# Mutating an antibody Fv against fluoroacetyl-CoA thioesterase

The target is fluoroacetyl-CoA thioesterase from Bacteroidota.

Target sequence: MKKQLTTGIRGELSIIVTEKDTAARYGSGLIEVFATPAMIGLMEATAQQSVMSHLPPGSITLGTEVNIKHLKATPIGKKVICYSELKVVDGRRLEFSVQAFDEEGEIGCGTHTRFIVDKEKFINKLNTGK

Starting Fv, numbered sequentially along each chain: VH: QVQLQESGPGLVKPSETLSLTCTVSGFSISEDKWHWVRQAPGKGLEWLGVIDDKGNAKYNTPFTSRLTISVDTSKNQFSLKLSSVTAADTAVYYCARQEIHILSHWGQGTLVTVSS VL: EIVLTQSPDFQSVTPKEKVTITCRASQSVGNELHWYQQKPDQSPKLLIKHASYPASGIPSRFSGSGSGTDFTLTINSLEAEDAATYYCQQSKSKPWTFGQGTKLEIK

Predicted structure:
């Protein structure tokens, strides 16, 4: 255990947009720009990683809700940075604010909810079907 | 590590052209945007302009007629030329790297004095 | 053009005290507001990016807050090495602009 899980914990990740991250590749649109689901994936990764070292041993988080605005298109080859902040700790439920920026400004913002689970227990329930 | 270093003459005569070069090491100049900022002695920071990897520049309004920013990707350098200088152009000139929307890395700065 | 007005222009402070510097924008900059530290005879150093996110290697005593038009840089438990001039800067629209600066001196 490194640190306790408290509000105010921040995350930060950046990527360069590639062909695999585009709306055309995801099938969510026709244009080769940074896809909304790819931005959501970056936002989830940012939030998830920000709290990983603060969780009880053997625990992970699972995403349960996203509420996001995608404000601007970002071309292939451009950098995107994503920030998260842990806003609510309510038992096993975690709520984050998330924001993303490209080289021309803010491209997305919103909230994301994750739940803490025991990794082995969760996987065992999935695998046994019982 | 990314490093930026300004170079050029420290003394320029009035009405002449101030010319500076920023040499970038540890990073390719073609991957980001590059800025010039200056600071007159005892004064605050003044944004001059920016150039992108394709050579497109944008200048602060007072400088649009006198300022040229250019890039030389083969030398990993970008440059500033400020024409028709006066004593008001005496300042420390900084080059800076834009990462996303942030001036993340700055050169040491070079003092240019405009004096006869 | 977006004008940034800092307060105070200067402040003389005792070590270990809390220092608050404000920056007000003439129109909304969202979260596109950044803070820099400049020590005498040195280049500016990025402290806080996008209003509230410390840059890499910045001591935890530095924090930023605000959005829109009103922003604050806070130094909890000031140290002697923090004597410097602090600038806010907006990247919402070109031309990019800086506040006039806030100089901190040690008493």
């Amino acid at each position: 255990m490194k640190k306790q899980l408290t509000t105010g914990i921040r995350g930060e990740l950046s990527i360069i947009v590639t062909e695999k991250d585009t709306a055309a590749r995801y099938g969510s649109g026709l244009i080769e720009v940074f896809a909304t689901p790819a931005m959501i994936g970056l936002m989830e990764a940012t939030a998830q990683q920000s709290v990983m070292s603060h969780l009880p041993p053997g625990s992970i988080t699972l995403g349960t809700e996203v509420n996001i605005k995608h404000l601007k298109a970002t071309p292939i080859g451009k950098k995107v940075i994503c920030y998260s902040e842990l806003k609510v700790v309510d038992g096993r439920r975690l709520e984050f604010s998330v924001q993303a920026f490209d080289e021309e400004g803010e491209i997305g913002c919103g909230t994301h909810t994750r739940f803490i689970v025991d990794k082995e227990k969760f996987i065992n329930k999935l695998n046994t079907g019982k | 590590q990314v490093q930026l270093q300004e170079s050029g003459p420290g003394l320029v005569k009035p009405s002449e052209t101030l010319s500076l070069t920023c040499t970038v090491s540890g990073f390719s100049i073609s991957e980001d945007k590059w800025h010039w900022v200056r600071q007159a002695p005892g004064k605050g920071l003044e944004w001059l302009g920016v150039i992108d990897d394709k050579g497109n520049a944008k200048y602060n309004t007072p400088f649009t007629s006198r300022l040229t920013i250019s890039v030389d990707t083969s030398k990993n350098q970008f440059s500033l030329k400020l024409s028709s200088v006066t004593a008001a152009d005496t300042a420390v000139y900084y080059c800076a790297r834009q990462e996303i929307h942030i001036l993340s890395h700055w050169g040491q700065g070079t003092l240019v004095t405009v004096s006869s | 053009e977006i004008v940034l007005t800092q307060s105070p222009d200067f402040q003389s402070v005792t070590p270990k005290e809390k220092v608050t510097i404000t920056c007000r924008a003439s129109q909304s900059v969202g979260n596109e507001l950044h803070w820099y530290q400049q020590k005498p005879d040195q280049s500016p150093k990025l402290l806080i990016k996008h209003a509230s996110y410390p840059a890499s290697g910045i001591p935890s005593r530095f924090s930023g807050s605000g959005s829109g038009t009103d922003f604050t840089l806070t130094i909890n438990s000031l140290e002697a090495e923090d004597a410097a001039t602090y600038y806010c800067q907006q990247s919402k629209s070109k031309p990019w602009t800086f506040g006039q600066g806030t100089k901190l001196e040690i008493k």

All structures and binding effects here are predicted from computer models, not measured.

## Trial 1: heavy-chain I to T at position 100

In the variant with I to T at heavy-chain position 100, in CDR-H3, predicted recognition of the target is poorer. Threonine keeps isoleucine's branch near the backbone but is smaller and more polar. Neither Fv can be placed reliably on the target, so contacts cannot explain the difference. The starting design remains the template, the best design so far, on which each trial builds.

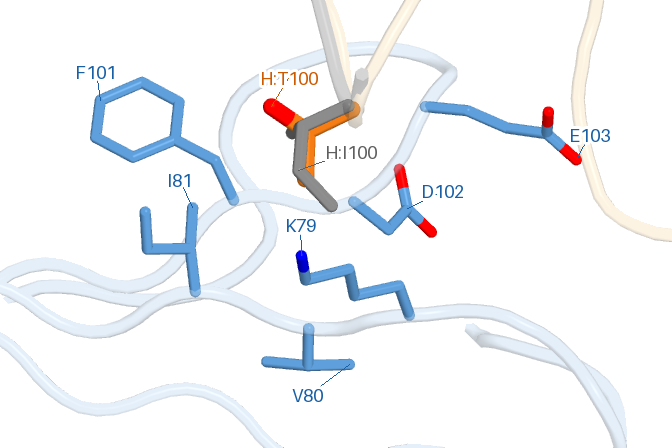
Heavy-chain I to T at position 100, with the old side chain gray, the new one orange, and target residues including K79, I81 and D102 blue. Here and below, any dashes link polar atoms that lie close in one sampled model; a bond that most other predictions lack is treated as absent in the text.

## Trial 2: heavy-chain I to L at position 100

If we introduce I to L at heavy-chain position 100, we see looser predicted binding. Again there is no trustworthy pose. Leucine matches isoleucine in size and greasiness but branches farther out, which suggests that shape matters here. The template stays.

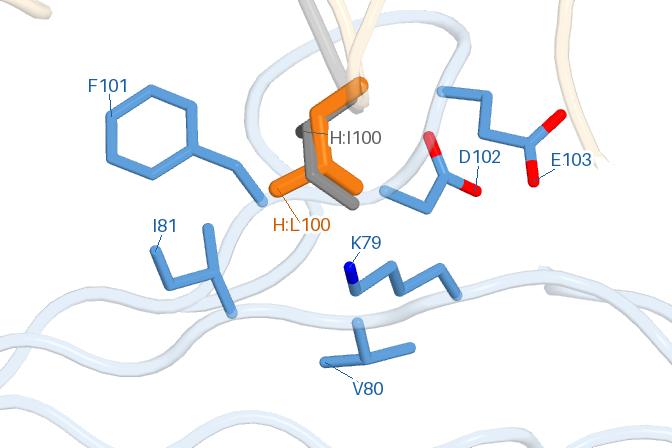
Heavy-chain I to L at position 100, with target K79, I81 and D102.

## Trial 3: heavy-chain I to V at position 100

Where I to V is made at heavy-chain position 100, predicted affinity climbs. The Fv now adopts a definite pose, with V100 resting against target K79, I81 and D102. Valine is about as small as threonine but entirely nonpolar, and shorter than isoleucine or leucine, so the site seems to want a compact hydrophobic group. This variant becomes the template.

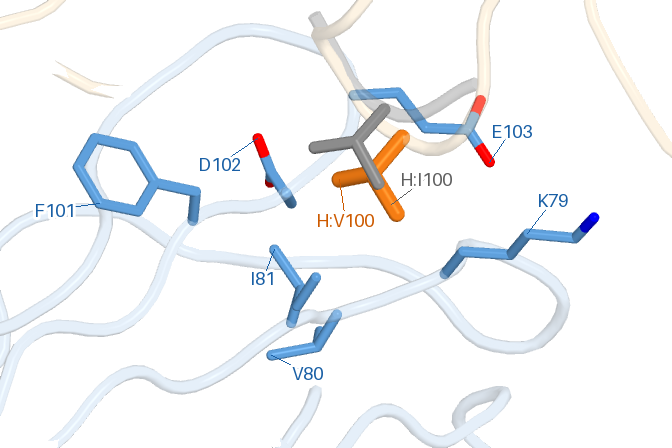
Heavy-chain I to V at position 100, with target K79, I81 and D102.

## Trial 4: light-chain H to W at position 50

The variant with H to W at light-chain position 50, in CDR-L2, is predicted to lose a great deal of affinity. H50 hydrogen-bonds to target Y83 and lies against both Y83 and F101, whereas tryptophan leaves no reliable pose. Its double ring probably crowds those aromatics and cannot reproduce histidine's bonding geometry. We keep H50.

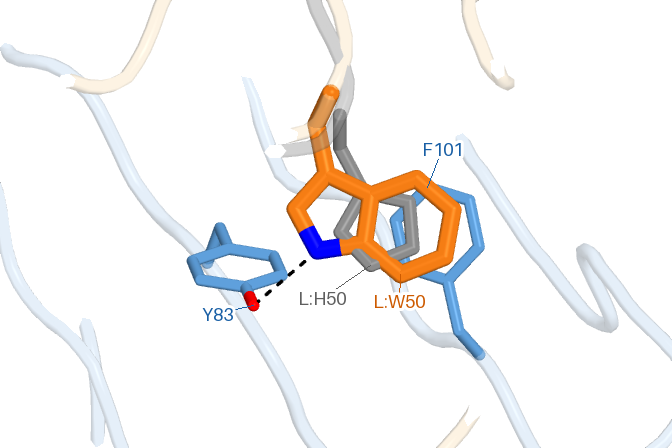
Light-chain H to W at position 50, beside target Y83 and F101.

## Trial 5: heavy-chain K to H at 33 and V to K at 100; light-chain Y to W at 53

In the variant combining heavy-chain K to H at position 33 and V to K at position 100 with light-chain Y to W at position 53, predicted recognition is far poorer. In the template, heavy-chain K33 forms a salt bridge with target E104, and light-chain Y53 leans on target R10 and Y83. The variant has no dependable pose. Histidine likely weakens the salt bridge, and the new lysine may repel target K79, but no single mutation can be blamed. None is kept.

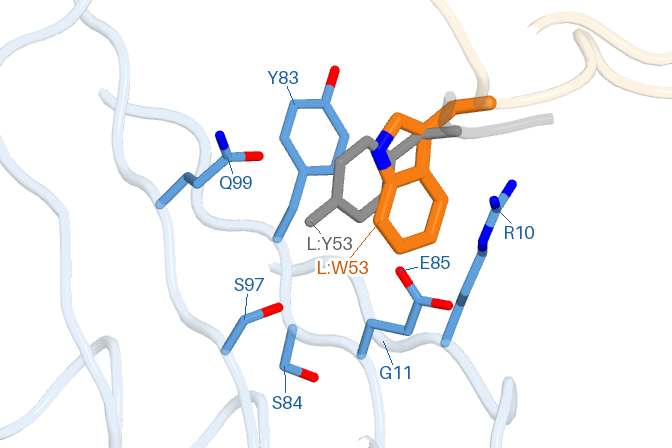
Light-chain Y to W at position 53, with target R10, Y83 and Q99.

## Trial 6: light-chain N to Y at position 31

If we introduce N to Y at light-chain position 31, in CDR-L1, modelled binding is tighter. N31 hydrogen-bonds to target Q99, while tyrosine instead packs against target F101 and E106. Light-chain Y53 takes over the bond to Q99 and leaves target R10. Heavy-chain K33 loses its salt bridge, and heavy-chain H101 its contact with target G105. The added aromatic packing plausibly outweighs these losses, and Y31 joins the template.

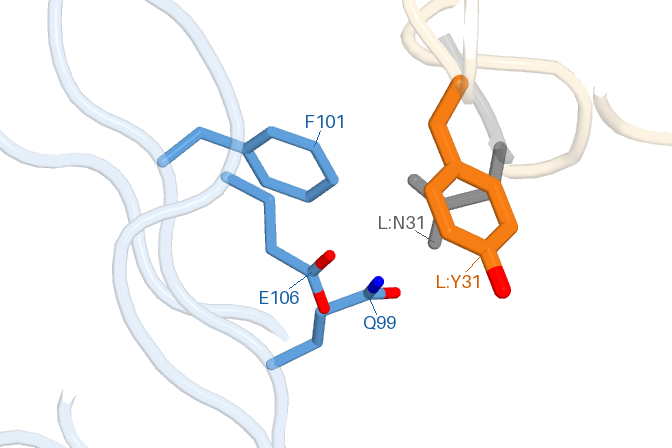
Light-chain N to Y at position 31, near target Q99, F101 and E106.

## Trial 7: light-chain G to K at position 30

Where G to K is made at light-chain position 30, computed affinity is roughly preserved. Neither residue makes lasting contact with the target, so in this pose the lysine probably faces solvent. The template keeps G30.

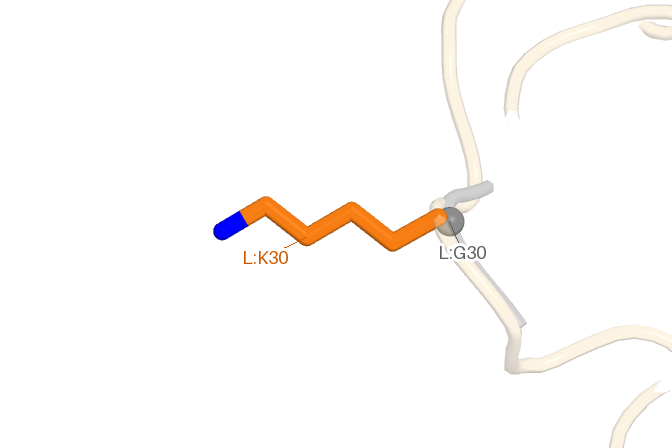
Light-chain G to K at position 30, with no target residue near enough to draw.

## Trial 8: heavy-chain D to R at 32 and I to V at 102; light-chain P to A at 54

The variant with heavy-chain D to R at position 32 and I to V at position 102, plus light-chain P to A at position 54, is expected to lose affinity. D32 forms a salt bridge with target K79, and arginine puts a like charge against that lysine. The smaller V102 and A54 give up a faint touch on target Y83 and packing against target R10, respectively.

Elsewhere, heavy-chain K33 and D53 gain salt bridges to target E104 and K78, but light-chain Y31 loses its packing. The charge reversal is a plausible cause, though it is not tested alone. The template is unchanged.

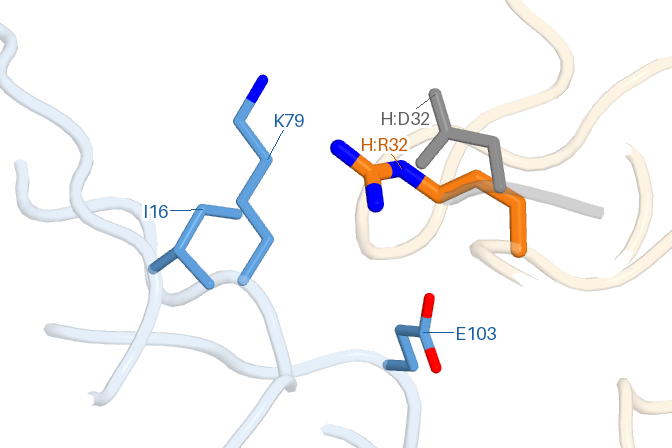
Heavy-chain D to R at position 32, with target I16, K79 and E103.

## Trial 9: heavy-chain V to H at 100; light-chain S to W at 52 and Y to L at 53

With heavy-chain V to H at position 100, and light-chain S to W at position 52 and Y to L at position 53, predicted recognition is much poorer. The template uses V100 against target I81 and its neighbours, S52 in a backbone hydrogen bond with target R10, and Y53 against target Y83 and Q99. No credible pose survives their replacement. Extra bulk at positions 100 and 52 may be responsible, but the effects cannot be separated. We keep the template.

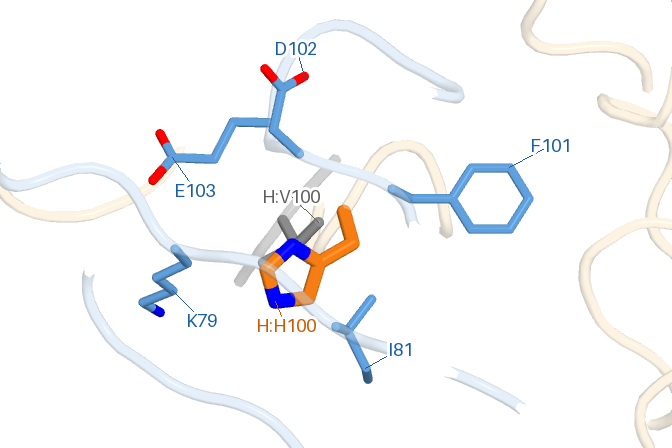
Heavy-chain V to H at position 100, with target K79, I81 and D102.

## Trial 10: heavy-chain H to L at 101; light-chain E to D at 32 and Y to R at 53

If we introduce heavy-chain H to L at position 101, with light-chain E to D at position 32 and Y to R at position 53, predicted binding holds about steady. Leucine cannot make H101's hydrogen bond to the backbone of target E103, but it packs more widely, across F101, E103, E104 and G105. D32, like E32, only grazes the target.

R53 stays against target Y83, swaps the Q99 bond for one to the S84 backbone, and lies along R10 despite their like charges. Heavy-chain K33 regains its salt bridge. Gains and losses seem to cancel, and the template stays.

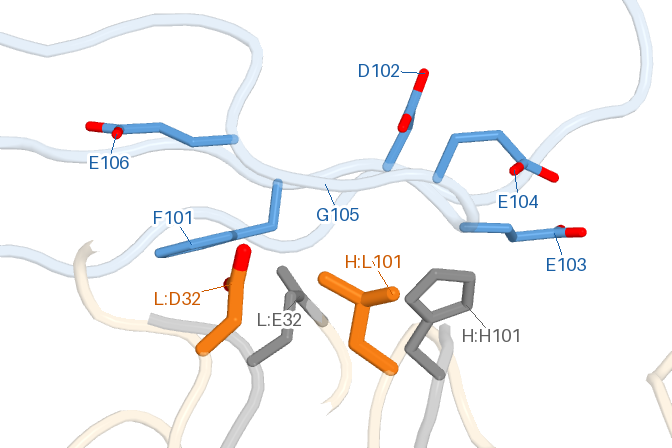
Heavy-chain H to L at position 101 and light-chain E to D at position 32, with target F101 through E106.

## Trial 11: light-chain Y to H at position 31

Where Y to H is made at light-chain position 31, modelled affinity is largely preserved. Histidine trades packing against target F101 and E106 for hydrogen bonds to Q99 and E106. The heavy-chain K33 salt bridge returns, while light-chain H50 loses its bond to target Y83. The two rings appear to offer similar value by different means, and Y31 stays.

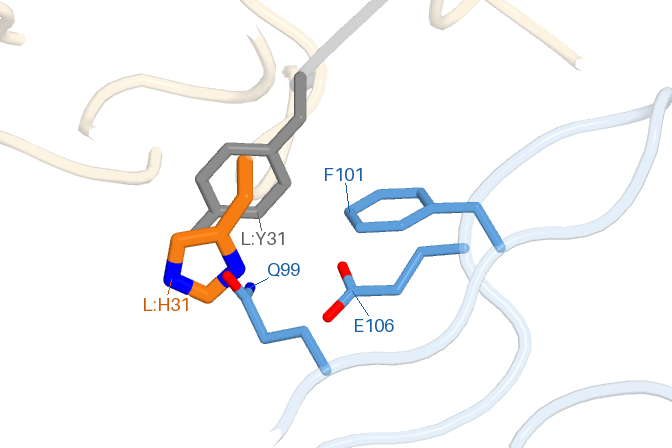
Light-chain Y to H at position 31, near target Q99, F101 and E106.

## Trial 12: light-chain E to V at position 32

The variant with E to V at light-chain position 32 is predicted to keep about the template's affinity. Glutamate only brushes target F101, G105 and E106, and valine brushes G105 alone. Such marginal contact may explain why removing the charge matters little. The mutation is not carried forward.

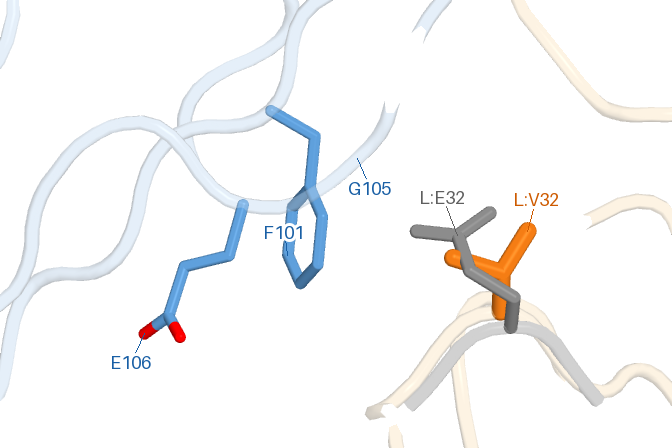
Light-chain E to V at position 32, with target F101, G105 and E106.

## Trial 13: light-chain K to G at position 49

In the variant with K to G at light-chain position 49, computed recognition is poorer. Although K49 belongs to the framework, it forms a salt bridge with target E12 and rests against target Y83. Glycine does neither, and a new hydrogen bond from light-chain E32 to the backbone of target E106 apparently cannot compensate. We keep K49.

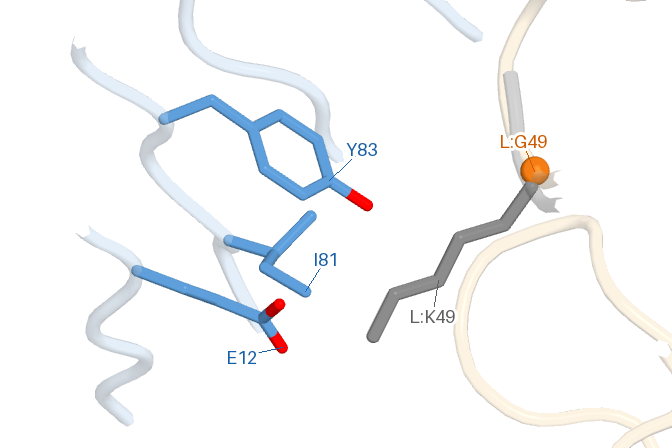
Light-chain K to G at position 49, with target E12, I81 and Y83.

## Trial 14: light-chain G to K at 30, Y to N at 31 and Y to F at 53

If we introduce light-chain G to K at position 30, Y to N at position 31 and Y to F at position 53, we see tighter predicted binding. The pose shifts, and K30 forms a salt bridge with target E106 where glycine made no contact. N31 gives up tyrosine's packing and just skims target Q99. F53, lacking a hydroxyl, loses the Q99 bond but packs against target R10 as well as Y83.

Heavy-chain K33 now engages target E103 and E104 as heavy-chain H101 leaves them, and heavy-chain Q98 bonds to the E103 backbone. Since K30 alone changes little in trial 7, its salt bridge seems to depend on the accompanying mutations. The credit belongs to the set, which becomes the template.

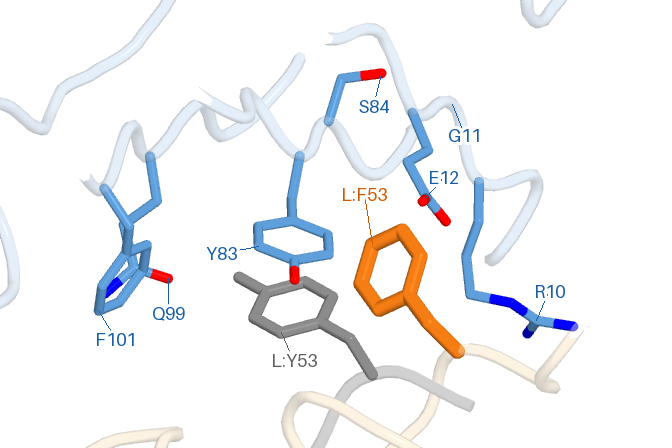
Light-chain Y to F at position 53, with target R10, Y83 and Q99.

## Trial 15: light-chain F to N at position 53

Where F to N is made at light-chain position 53, predicted affinity falls steeply. Asparagine still meets target Y83 but no longer reaches R10. Heavy-chain H101 also loses its hold on Y83 and moves against target E104 and G105. A small polar side chain probably covers too little of this surface to support the surrounding contacts. F53 stays.

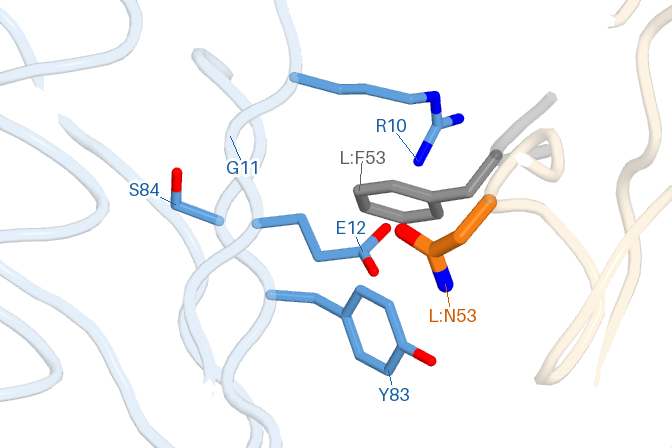
Light-chain F to N at position 53, with target R10, E12 and Y83.

## Trial 16: heavy-chain D to I at 32; light-chain E to Q at 32 and F to L at 53

The variant with heavy-chain D to I at position 32, and light-chain E to Q at position 32 and F to L at position 53, is expected to lose much of its affinity. In the template, D32 grazes target E103, E32 now packs against target F101, and F53 spans target R10 and Y83. The variant cannot be placed with confidence. Losing the flat ring may contribute, but so may removing the negative charges. The template stands.

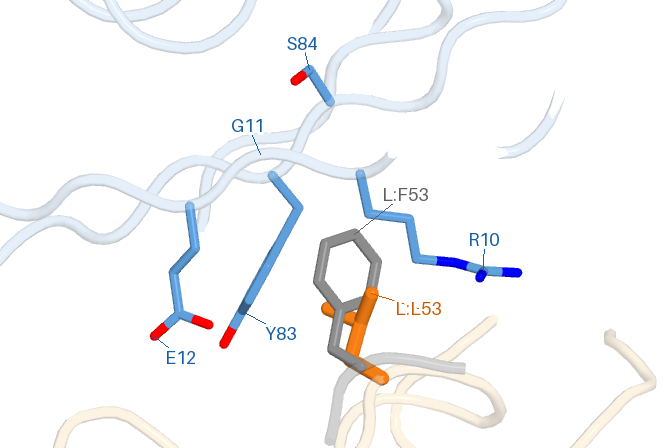
Light-chain F to L at position 53, with target R10, E12 and Y83.

## The resulting design

The best design comes from trial 14. It differs from the start by heavy-chain I to V at position 100 and light-chain G to K at position 30 and Y to F at position 53. Its predicted binding is far better than the start's, and its interface is modelled with moderate confidence.

Final Fv: VH: QVQLQESGPGLVKPSETLSLTCTVSGFSISEDKWHWVRQAPGKGLEWLGVIDDKGNAKYNTPFTSRLTISVDTSKNQFSLKLSSVTAADTAVYYCARQEVHILSHWGQGTLVTVSS VL: EIVLTQSPDFQSVTPKEKVTITCRASQSVKNELHWYQQKPDQSPKLLIKHASFPASGIPSRFSGSGSGTDFTLTINSLEAEDAATYYCQQSKSKPWTFGQGTKLEIK

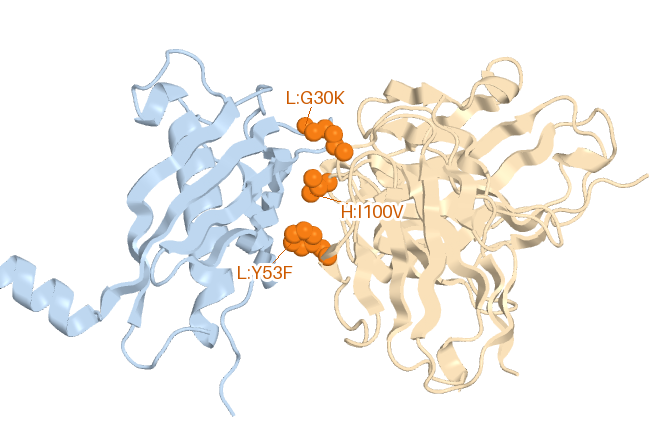
The final complex, with the target pale blue, the binder pale orange, and side chains that differ from the start as orange spheres.

## What this target wants from a binder

The predictions favor close packing on the target's strands around I81, Y83 and F101. Heavy-chain position 100 does best with compact, nonpolar valine. Light-chain position 53 suits a broad side chain over target R10 and Y83: phenylalanine in the best design, with tyrosine or arginine workable in other combinations. Light-chain H50 and heavy-chain H101 combine packing on target Y83 and F101 with hydrogen bonding, while light-chain S52 and heavy-chain Q98 add backbone hydrogen bonds with target R10 and E103.

Around this core, the models favor lysines facing acidic residues: light-chain K49 with target E12, heavy-chain K33 with target E104 and, in the final pose, light-chain K30 with target E106. Of these, only K49 is supported by a single mutation. Light-chain positions 31 and 32 allow more variety.

The predictions argue against threonine or larger side chains at heavy-chain position 100, and against light-chain tryptophan at 50, glycine at 49 or asparagine at 53. Positive charge near target K79 also looks unfavorable, though that evidence comes only from combined mutations.